Target, dihydrofolate reductase from Kribbella speibonae: MRKLIYGMNVTIDGYIAATGDDIGWSAPSDELFQWWLERELASGLSLYGRKVWEGMSAYWPTGDQQPDATAAQIEFARNWRDTRKVVFSSTIDKVDWNTRLVTGDAIAEITRLRAEDGDPMSIAGATLAAAVMRAGLIDEYQVVTHPVLVGGGTPFFTALDSWVNLDPVERRTFPGGVLLTRYETRR

Starting antibody Fv, its heavy chain (HC) and light chain (LC) each numbered sequentially: VH: EVKLVESGGGLVKPGGSLKLSCAASGFTVSNYYMSWVRQTPEKRLEWVVSINQEGDKNYLDSVKGRFTVSRDNARNILYLQMTSLRSEDTAMYFCARVRTPQDPGGGGMDVWGAGTSVTVSS VL: DVLMTQTPLSLPVSLGDQASISCRSSQTGAEFGLKFTADWFLQKPGQSPKLLIYKTSNRASGVPDRFSGSGSGTDFTLKISRVEAEDLGVYYCFQSFKFPWTFGGGTKLEIK

Structure prediction before any mutation:
Amino acid sequence: MRKLIYGMNVTIDGYIAATGDDIGWSAPSDELFQWWLERELASGLSLYGRKVWEGMSAYWPTGDQQPDATAAQIEFARNWRDTRKVVFSSTIDKVDWNTRLVTGDAIAEITRLRAEDGDPMSIAGATLAAAVMRAGLIDEYQVVTHPVLVGGGTPFFTALDSWVNLDPVERRTFPGGVLLTRYETRR
Amino acid sequence: EVKLVESGGGLVKPGGSLKLSCAASGFTVSNYYMSWVRQTPEKRLEWVVSINQEGDKNYLDSVKGRFTVSRDNARNILYLQMTSLRSEDTAMYFCARVRTPQDPGGGGMDVWGAGTSVTVSS
Amino acid sequence: DVLMTQTPLSLPVSLGDQASISCRSSQTGAEFGLKFTADWFLQKPGQSPKLLIYKTSNRASGVPDRFSGSGSGTDFTLKISRVEAEDLGVYYCFQSFKFPWTFGGGTKLEIK
């Protein structure tokens, strides 16, 4: 089995982006960025929706070549180009940097990927994650909560037909009042 | 004294070629991130290309495939080879040094040459 | 591409006035919440641009403390607390966070 993790920067009021796809509130401390880097290095597979793919691929292929890039950002960019990725979209026509494009049934494909043995895989993108969450496929939630209310935007959570119980596995603070909470899905 | 001196500009017809030179003194070109920036007749500044210490090159899309940045480390010179020149390439071309966090006092394009003029006209 | 929009295009002042120039980026930041920063340049007539401010608020070497930069998100500001004659020229904002690197359209600081 390959563990499926859903983790994002989140506002206190439950958004991964403010109105207008604004993520400016989520700027990481060095310690938090190091945590994201270590998480990415440990990932066996990254699953993206269209918007997250477009954002990541517009920056990270040359992120190590920006003049102000930190050592951690350089390592992240180099690893990101090589990390195995799957993008779920019917509107994207080209992908690169060790990426496979899937235009069909995302739930069927993610179910198949979960059945493989390997390092954990991560999912990013609210629309894709919402469908996967409703299908009961998320094994762990990683919520990086920033001390901000944005009052609208793209939600981290979605409506569910029934409650899902979770087991807490970690709480960790970062500079700036940022809190990581990790929960495993109780099955 | 840290100094950059551009040369090689001139008048050329559309489709023509020019090679610009940027001679550096007071520092070693290969130890720094370097860039070419142009200023149009309308006074707009436009980044053209950069080359980092590792030799990674990044180009403005409109010049990609037509312009090539290179350096001669022994002579301490940065070059810009321009081919298939168009009227929109008409500008004053500046060479600039870029500081990174690894450089003392790091940040920004801190040293510029005086520029060399390129005119592309029939 | 990141569009950097400067206002005003022309800023007439008297010597000793405070001056304020704005620059707005078309994007709020890069992925993982990495923040945009802005650099500021002054170009005097017949000269190449000279760096004033890097990473939004850091003065370059030799730049007087009457220059200050600030900003967050999409909005960046250059302030001159007391304009002197040597401060006249065209000011450009700039981002080198994301390719292609882009400049603002310029703001001409001139005497009334």
């Amino acid at each position: 089995m390959r563990k499926l993790i859903y983790g994002m920067n989140v506002t206190i009021d439950g958004y991964i982006a403010a109105t207008g796809d604004d993520i400016g509130w989520s700027a990481p401390s060095d310690e938090l960025f190091q945590w994201w880097l270590e998480r990415e290095l440990a990932s066996g597979l990254s699953l993206y929706g269209r918007k997250v793919w477009e954002g990541m691929s517009a920056y990270w292929p040359t992120g190590d070549q920006q003049p102000d890039a930190t050592a951690a950002q350089i390592e992240f960019a180099r690893n990101w180009r090589d990390t195995r990725k799957v993008v779920f979209s019917s509107t994207i026509d080209k992908v690169d940097w060790n990426t496979r494009l899937v235009t069909g049934d995302a739930i069927a494909e993610i179910t198949r990927l979960r059945a493989e043995d390997g390092d954990p895989m991560s999912i990013a993108g609210a629309t894709l994650a919402a469908a996967v969450m409703r299908a009961g496929l998320i094994d762990e939630y990683q919520v990086v909560t920033h001390p901000v209310l944005v009052g609208g935007g793209t939600p981290f959570f979605t409506a569910l037909d029934s409650w899902v119980n979770l087991d807490p596995v970690e709480r960790r603070t970062f500079p700036g009042g940022v809190l990581l909470t990790r929960y495993e899905t109780r099955r | 004294e840290v100094k950059l001196v551009e040369s090689g500009g001139g008048l050329v017809k559309p489709g023509g070629s020019l090679k610009l030179s940027c001679a550096a003194s007071g520092f070693t070109v290969s130890n720094y991130y370097m860039s070419w920036v142009r200023q149009t007749p309308e006074k707009r500044l436009e980044w053209v290309v950069s080359i980092n210490q590792e030799g990674d090159k990044n180009y403005l899309d409109s010049v990609k495939g037509r312009f090539t940045v290179s350096r001669d480390n022994a002579r301490n010179i940065l070059y810009l080879q321009m081919t298939s020149l168009r009227s929109e390439d008409t500008a004053m071309y500046f060479c600039a040094r870029v500081r990174t966090p690894q450089d003392p006092g790091g940040g920004g394009m801190d040293v510029w040459g005086a520029g060399t003029s390129v005119t592309v006209s029939s | 591409d990141v569009l950097m929009t400067q206002t005003p295009l022309s800023l007439p002042v008297s010597l000793g006035d405070q001056a304020s120039i704005s620059c707005r980026s078309s994007q709020t930041g890069a992925e993982f919440g990495l923040k945009f920063t802005a650099d500021w340049f002054l170009q005097k007539p017949g000269q190449s641009p000279k760096l004033l401010i890097y990473k939004t608020s850091n003065r370059a070497s030799g730049v007087p403390d009457r220059f200050s930069g600030s900003g967050s998100g999409t909005d960046f500001t250059l302030k001159i607390s007391r304009v002197e004659a040597e401060d006249l020229g065209v000011y450009y904002c700039f981002q080198s966070f994301k390719f292609p690197w882009t400049f603002g359209g310029g703001t001409k600081l001139e005497i009334k």

Every structure described here, and every gain, loss or tie, was computed rather than measured.

## Mutant 1

HC Asn52→Ala/LC Lys98→Trp came out far behind the starting design, the first parent, in the prediction. LC Lys98 in CDR-L3 had packed against target Tyr59, while HC Asn52 in CDR-H2 had only grazed target Gln65. The mutant could not be placed reliably on the target, so the contacts offered no explanation.

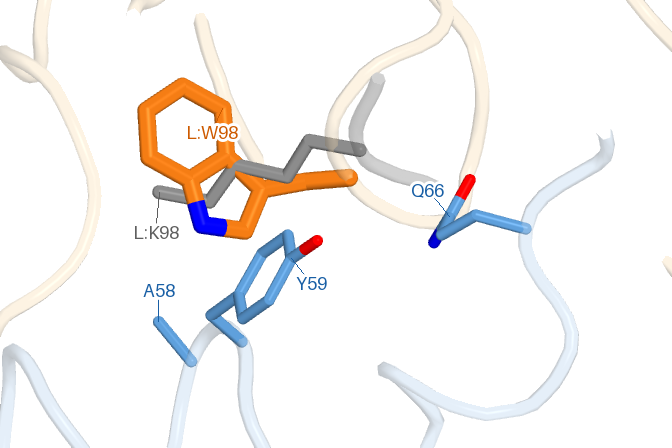
LC Lys98→Trp near target Ala58, Tyr59 and Gln66, with the old side chain in gray, the new in orange and target residues in blue. These views use one predicted model apiece and draw its polar contacts as dashes; only those that persist from model to model count as bonds in the text.

## Mutant 2

HC Tyr33→Ile/HC Val98→Met left predicted affinity about the same, and the parent stayed. Both positions, in CDR-H1 and CDR-H3 respectively, still packed on target Pro67. Isoleucine could not make the tyrosine's hydrogen bond to the backbone of target Gln65, and LC Phe99 also lost that glutamine. The hydrogen bond therefore seemed dispensable in this combination.

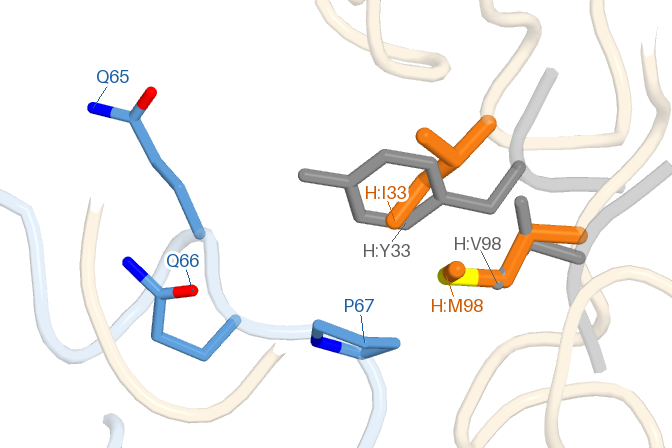
HC Tyr33→Ile/HC Val98→Met beside target Gln65, Gln66 and Pro67.

## Mutant 3

LC Leu34→Ser/LC Phe97→Tyr/LC Phe99→Gln was predicted to destabilize the complex and was dropped. LC Leu34 in CDR-L1 had nestled among target Pro28, Phe33, Tyr59 and Trp60, whereas serine only brushed target Ala27 and Gln73. In CDR-L3, LC Tyr97 kept the contact with target Tyr59, but LC Gln99 lost the phenylalanine's close fit against target Thr62, Gln65 and Gln66. The lost packing probably outweighed a new hydrogen bond from the LC Glu31 backbone to target Trp60.

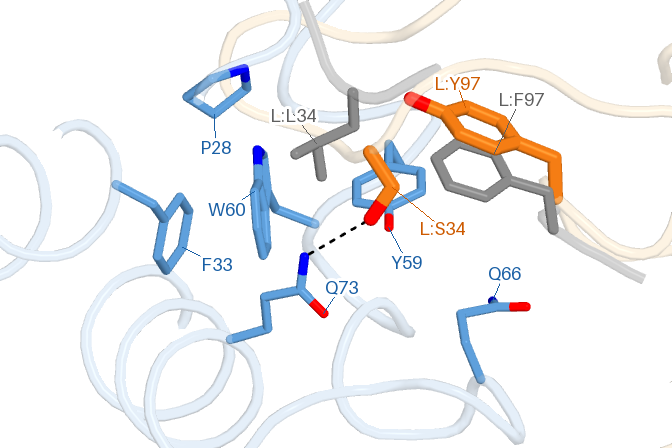
LC Leu34→Ser/LC Phe97→Tyr with target Pro28, Phe33, Tyr59, Trp60, Gln66 and Gln73.

## Mutant 4

HC Gln102→Leu/LC Lys35→Met/LC Ser96→Tyr finished level with the parent in the prediction and was not kept. LC Met35 added target Gly24 to the lysine's contact with target Ala27, and LC Tyr96 packed on target Pro67 as serine had. HC Leu102 gave up a marginal contact with target Ala69, and LC Lys55 left target Asp68. Greater hydrophobicity along these target loops apparently brought no net benefit.

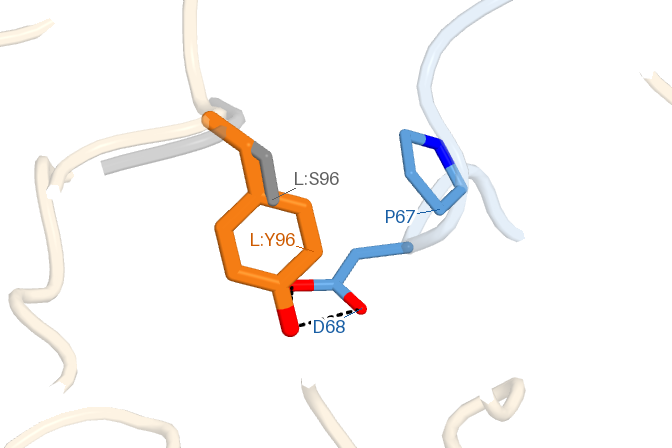
LC Ser96→Tyr next to target Pro67 and Asp68.

## Mutant 5

HC Tyr32→Glu/LC Ala30→Gly/LC Glu31→Pro was expected to enhance affinity and became the parent. In CDR-L1, LC Glu31 had lain against target Gly55 and Met56; proline packed on target Met56, Tyr59 and Trp60. LC Gly30 gave up the alanine's contact with target Tyr59 and skimmed target Ile23. HC position 32 made no stable contact either way.

Backbone hydrogen bonds appeared from LC Gly33 to target Ser26 and HC Gly106 to target Asp68, and HC Pro101 replaced HC Thr100 on target Pro67. A rigid, nonpolar ring plausibly suited the methionine and aromatics better than a carboxylate, although no mutation was tested alone.

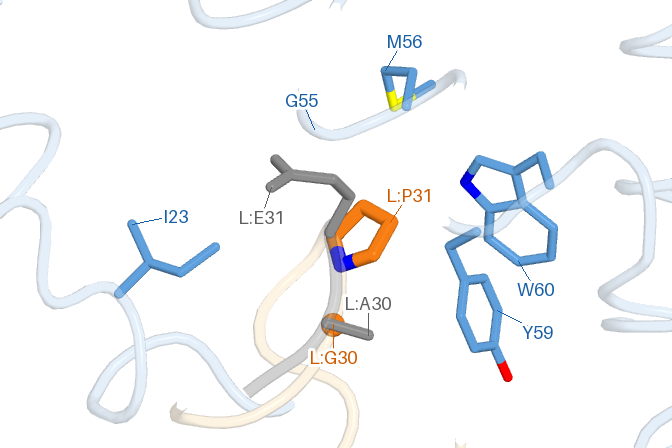
LC Glu31→Pro/LC Ala30→Gly with target Ile23, Gly55, Met56, Tyr59 and Trp60.

## Mutant 6

With HC Val98→Met/LC Pro31→Ser, predicted affinity fell sharply, and the parent was retained. LC Ser31 kept target Met56 and hydrogen-bonded to target Trp60, but lacked proline's packing on the aromatic rings. LC Phe32, Ser96 and Lys98 also lost packing, though the LC Phe97 backbone gained a hydrogen bond to target Gln66. HC Met98 still met target Pro67 and had been tolerated in mutant 2, making the lost proline the likelier cause.

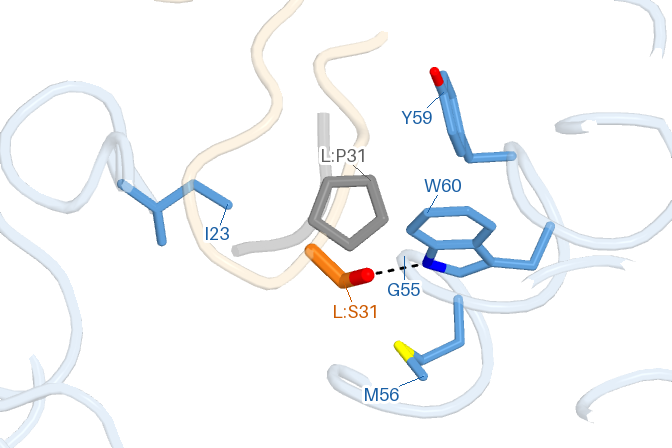
LC Pro31→Ser with target Ile23, Gly55, Met56, Tyr59 and Trp60.

## Mutant 7

HC Gly105→Ser/LC Lys35→Arg came out ahead in the prediction, and both mutations were carried forward. LC Arg35 packed on target Ala27 just as lysine had, while HC Ser105 in CDR-H3 lost glycine's faint contact with target Asp68. LC Leu34 gained target Gln73, and HC Thr100 took target Pro67 back from HC Pro101. Target Asp68 lost its hydrogen bond with HC Gly106 and a salt bridge with LC Lys55. These mixed changes did not clearly explain the gain.

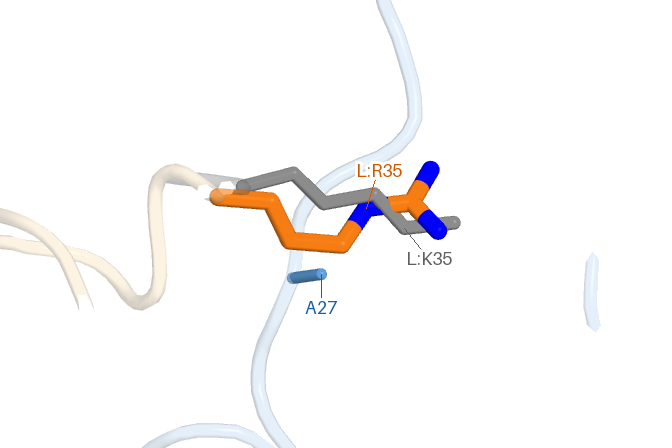
LC Lys35→Arg beside target Ala27.

## Mutant 8

HC Asn52→Asp/HC Thr100→Tyr/LC Leu34→Ile was predicted to destabilize the complex severely and was set aside. In the parent, HC Asn52 had grazed target Gln65, HC Thr100 had rested on target Pro67, and LC Leu34 had filled the hydrophobic patch around target Phe33 and Trp60. No dependable binding geometry emerged for the mutant, leaving the added charge, the extra bulk and the altered branching all possible causes.

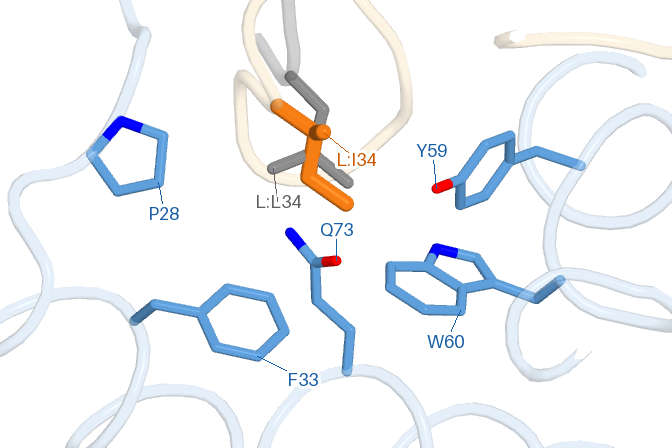
LC Leu34→Ile with target Pro28, Phe33, Tyr59, Trp60 and Gln73.

## Mutant 9

A large predicted loss of affinity followed HC Thr100→Trp/LC Pro31→Ile, so the parent stood. LC Ile31 packed on target Val52 and Met56 but left target Tyr59 and Trp60. HC Trp100 only skimmed target Pro67, which HC Tyr33 also lost. New packing by HC Pro101 and a salt bridge from HC Glu54 to target Arg78 did not compensate. Taken with mutant 6, this suggested that LC position 31 depended on proline's shape as well as its nonpolar character.

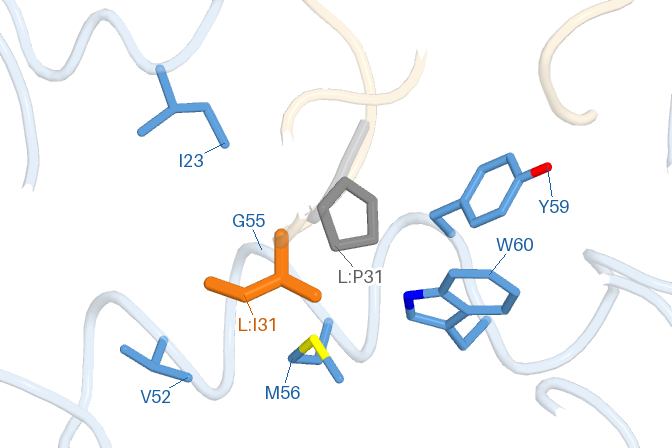
LC Pro31→Ile with target Ile23, Val52, Gly55, Met56, Tyr59 and Trp60.

## Mutant 10

HC Asn58→His/HC Thr100→Ser/LC Lys98→Gly fell far behind in the prediction and was discarded. In CDR-H2, HC His58 packed on target Thr62 and Gln65 but lost asparagine's hydrogen bond to the latter, which HC Asn52 and Asp56 now bonded instead. The smaller HC Ser100 hardly reached target Pro67, and LC Gly98 had no side chain to lay against target Tyr59. The replacement hydrogen bonds apparently could not offset that lost packing.

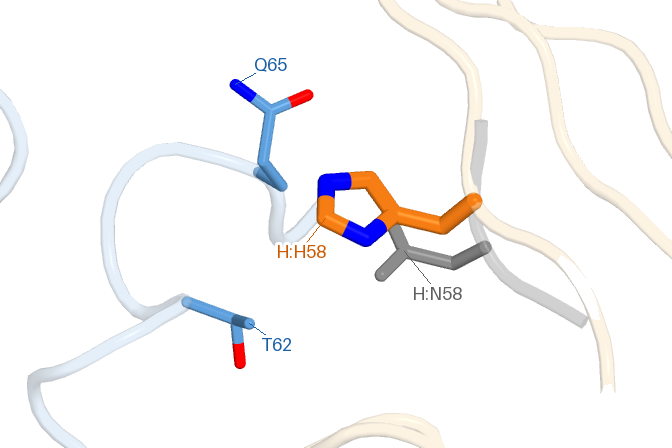
HC Asn58→His beside target Thr62 and Gln65.

## Mutant 11

HC Asn52→Gly/HC Asp56→Tyr was expected to reduce affinity greatly and went no further. HC Tyr56 packed on target Gln65 as aspartate had, and HC Gly52 lost only a glancing contact. Further away, LC Leu34, Lys55 and Ser96 lost packing, while HC Glu54 paired with target Arg78 and the LC Phe97 backbone bonded to target Gln66. Changing CDR-H2 may have shifted how the whole Fv sat; local contacts explained little.

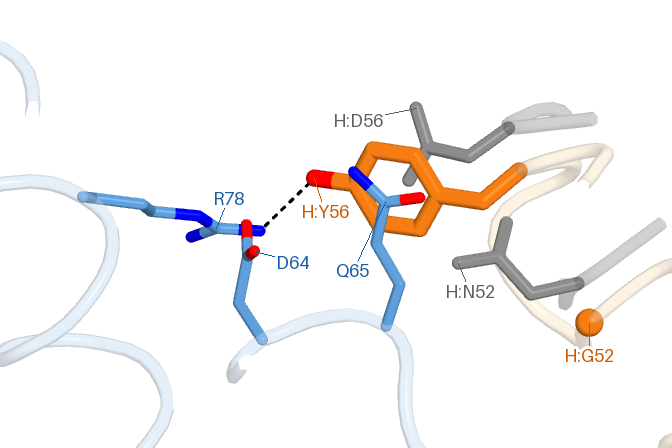
HC Asp56→Tyr/HC Asn52→Gly with target Asp64, Gln65 and Arg78.

## Mutant 12

The prediction put LC Arg35→Gly/LC Ser96→Pro behind the parent, which was kept. Glycine abandoned the arginine's packing on target Ala27, and proline sat only loosely by target Gln66, Pro67 and Asp68, where serine had packed on target Pro67. LC Lys98 gained target Ala58, but weaker contact with both target loops probably mattered more.

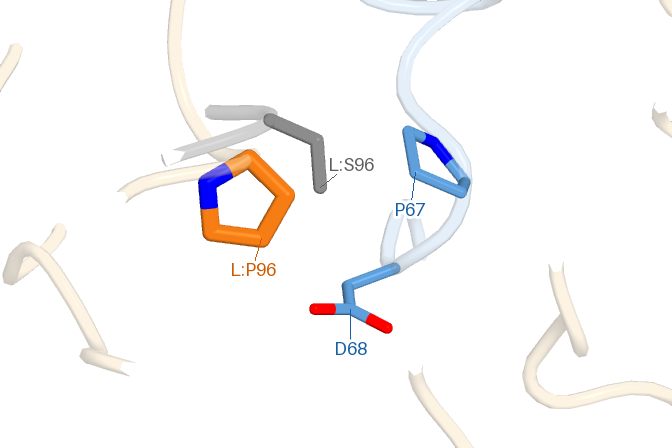
LC Ser96→Pro next to target Pro67 and Asp68.

## Mutant 13

LC Gly29→Ala/LC Ser96→Arg was predicted to stabilize the complex and became the new parent. LC Arg96 exchanged serine's packing on target Pro67 for a salt bridge with target Asp68, a pairing that neither tyrosine nor proline could offer. In CDR-L1, glycine had made no lasting contact, whereas the LC Ala29 methyl packed on target Ile23, and neighboring LC Thr28 gained target Asp22. Either the charge pairing or the wider packing could have contributed.

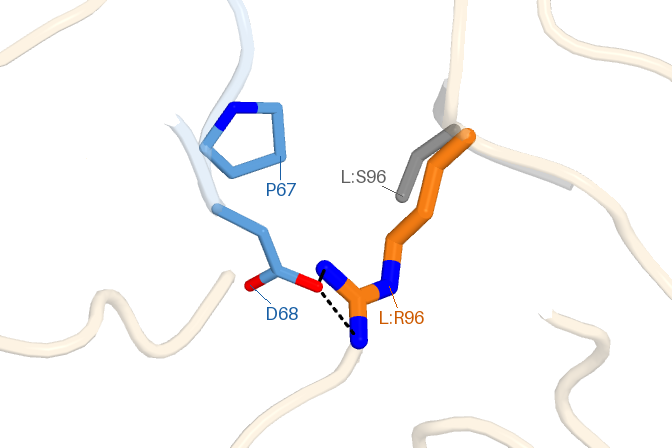
LC Ser96→Arg next to target Pro67 and Asp68.

## Mutant 14

HC Tyr33→Asn/LC Ala29→Ser made little difference to predicted affinity, and the parent was unchanged. HC Asn33 lost the hydrogen bond to the target Gln65 backbone and only brushed target Pro67. LC Ser29 made just light contact with target Ile23 and Gly24. Neither the tyrosine nor the alanine seemed essential, which hinted that LC Arg96 had supplied more of the preceding gain.

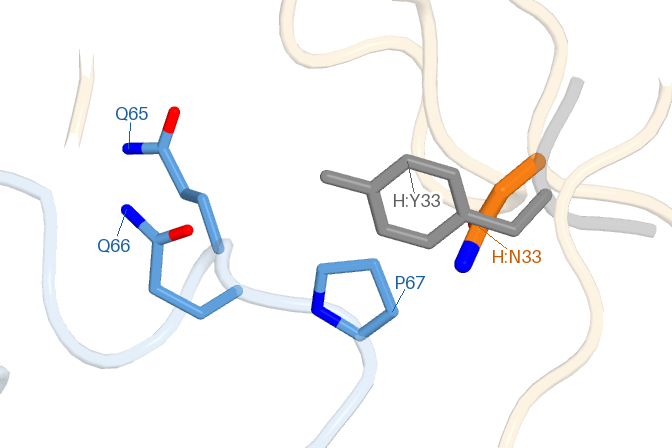
HC Tyr33→Asn beside target Gln65, Gln66 and Pro67.

## Mutant 15

HC Tyr33→Asp/LC Phe97→Asn was expected to reduce affinity markedly and was not adopted. HC Asp33 lost the same contacts as the tolerated asparagine, while LC Asn97 gave up aromatic packing on target Tyr59. The missing ring may have been responsible, as may a new negative charge near the loop bearing target Asp68; this mutant could not separate them.

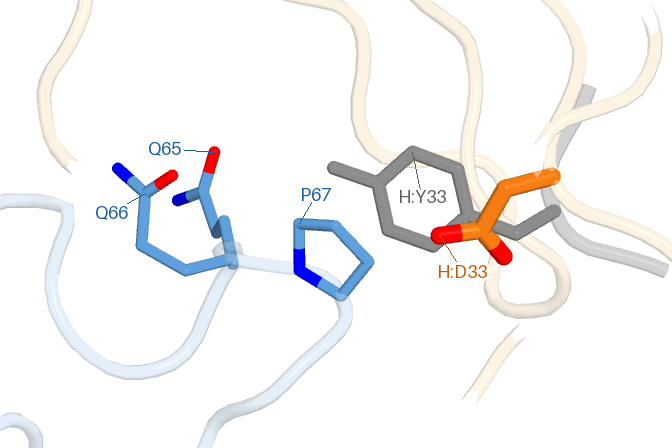
HC Tyr33→Asp beside target Gln65, Gln66 and Pro67.

## Mutant 16

HC Pro101→Leu/LC Gly30→Thr/LC Trp101→Phe came out far behind in the prediction, leaving the parent in place. LC Phe101 in CDR-L3 kept target Pro67 but, lacking the indole NH, lost the hydrogen bond to target Gln66. LC Thr30 reached target Tyr59, while LC Pro31 lost target Trp60 and LC Phe32 lost target Phe33 and Trp60. New hydrogen bonds from the HC Leu101 backbone to target Asp68, and from LC Thr28 to target Asp22 and Gly24, apparently could not repay these losses.

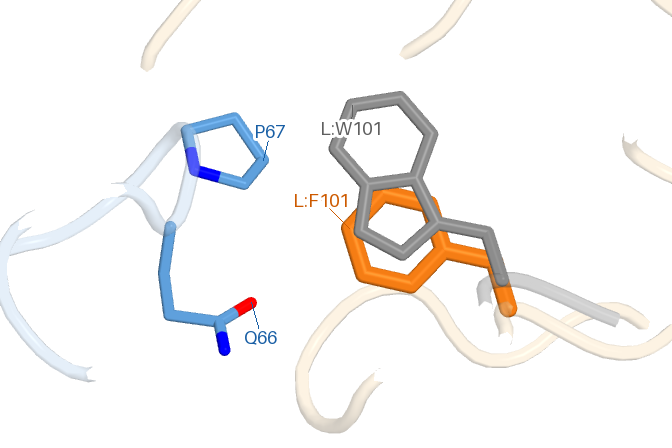
LC Trp101→Phe beside target Gln66 and Pro67.

## The final design and what the predictions favored

Mutant 13 was best overall, far ahead of the start in the prediction and with a confidently modelled interface. It carried HC Tyr32→Glu/HC Gly105→Ser and LC Gly29→Ala/LC Ala30→Gly/LC Glu31→Pro/LC Lys35→Arg/LC Ser96→Arg.

Final sequence: VH: EVKLVESGGGLVKPGGSLKLSCAASGFTVSNEYMSWVRQTPEKRLEWVVSINQEGDKNYLDSVKGRFTVSRDNARNILYLQMTSLRSEDTAMYFCARVRTPQDPSGGGMDVWGAGTSVTVSS VL: DVLMTQTPLSLPVSLGDQASISCRSSQTAGPFGLRFTADWFLQKPGQSPKLLIYKTSNRASGVPDRFSGSGSGTDFTLKISRVEAEDLGVYYCFQRFKFPWTFGGGTKLEIK

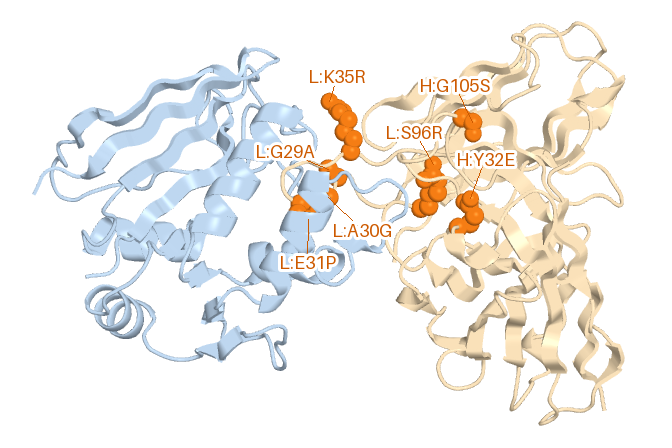
The whole final complex, with the target in pale blue, the binder in pale orange and side chains that differ from the start as orange spheres.

Since mutations always came in groups, single-position preferences remained inferences. The predictions favored nonpolar CDR-L1 side chains on the target's aromatic-rich surface: proline at LC 31 against target Met56, Tyr59 and Trp60, phenylalanine at LC 32 against target Phe33, Trp36 and Phe76, and leucine at LC 34 against target Pro28, Phe33 and Trp60. They also favored a long side chain at LC 35 over target Ala27.

In CDR-L3, the preferred set was arginine at LC 96 for target Asp68, an aromatic ring at LC 97 and lysine at LC 98 for target Tyr59, phenylalanine at LC 99 for target Thr62, Gln65 and Gln66, and tryptophan at LC 101 to hydrogen-bond with target Gln66. On the heavy chain, the predictions favored keeping HC Asn52, Asp56 and Asn58 around target Gln65, and HC Thr100 on target Pro67. HC 33 accepted uncharged replacements.

The changes to avoid were those that accompanied predicted losses: replacing LC Pro31, HC Asn52 or HC Thr100, placing aspartate at HC 33, and trading well-packed side chains for small or polar ones. Extra hydrogen bonds repeatedly failed to make up for lost packing.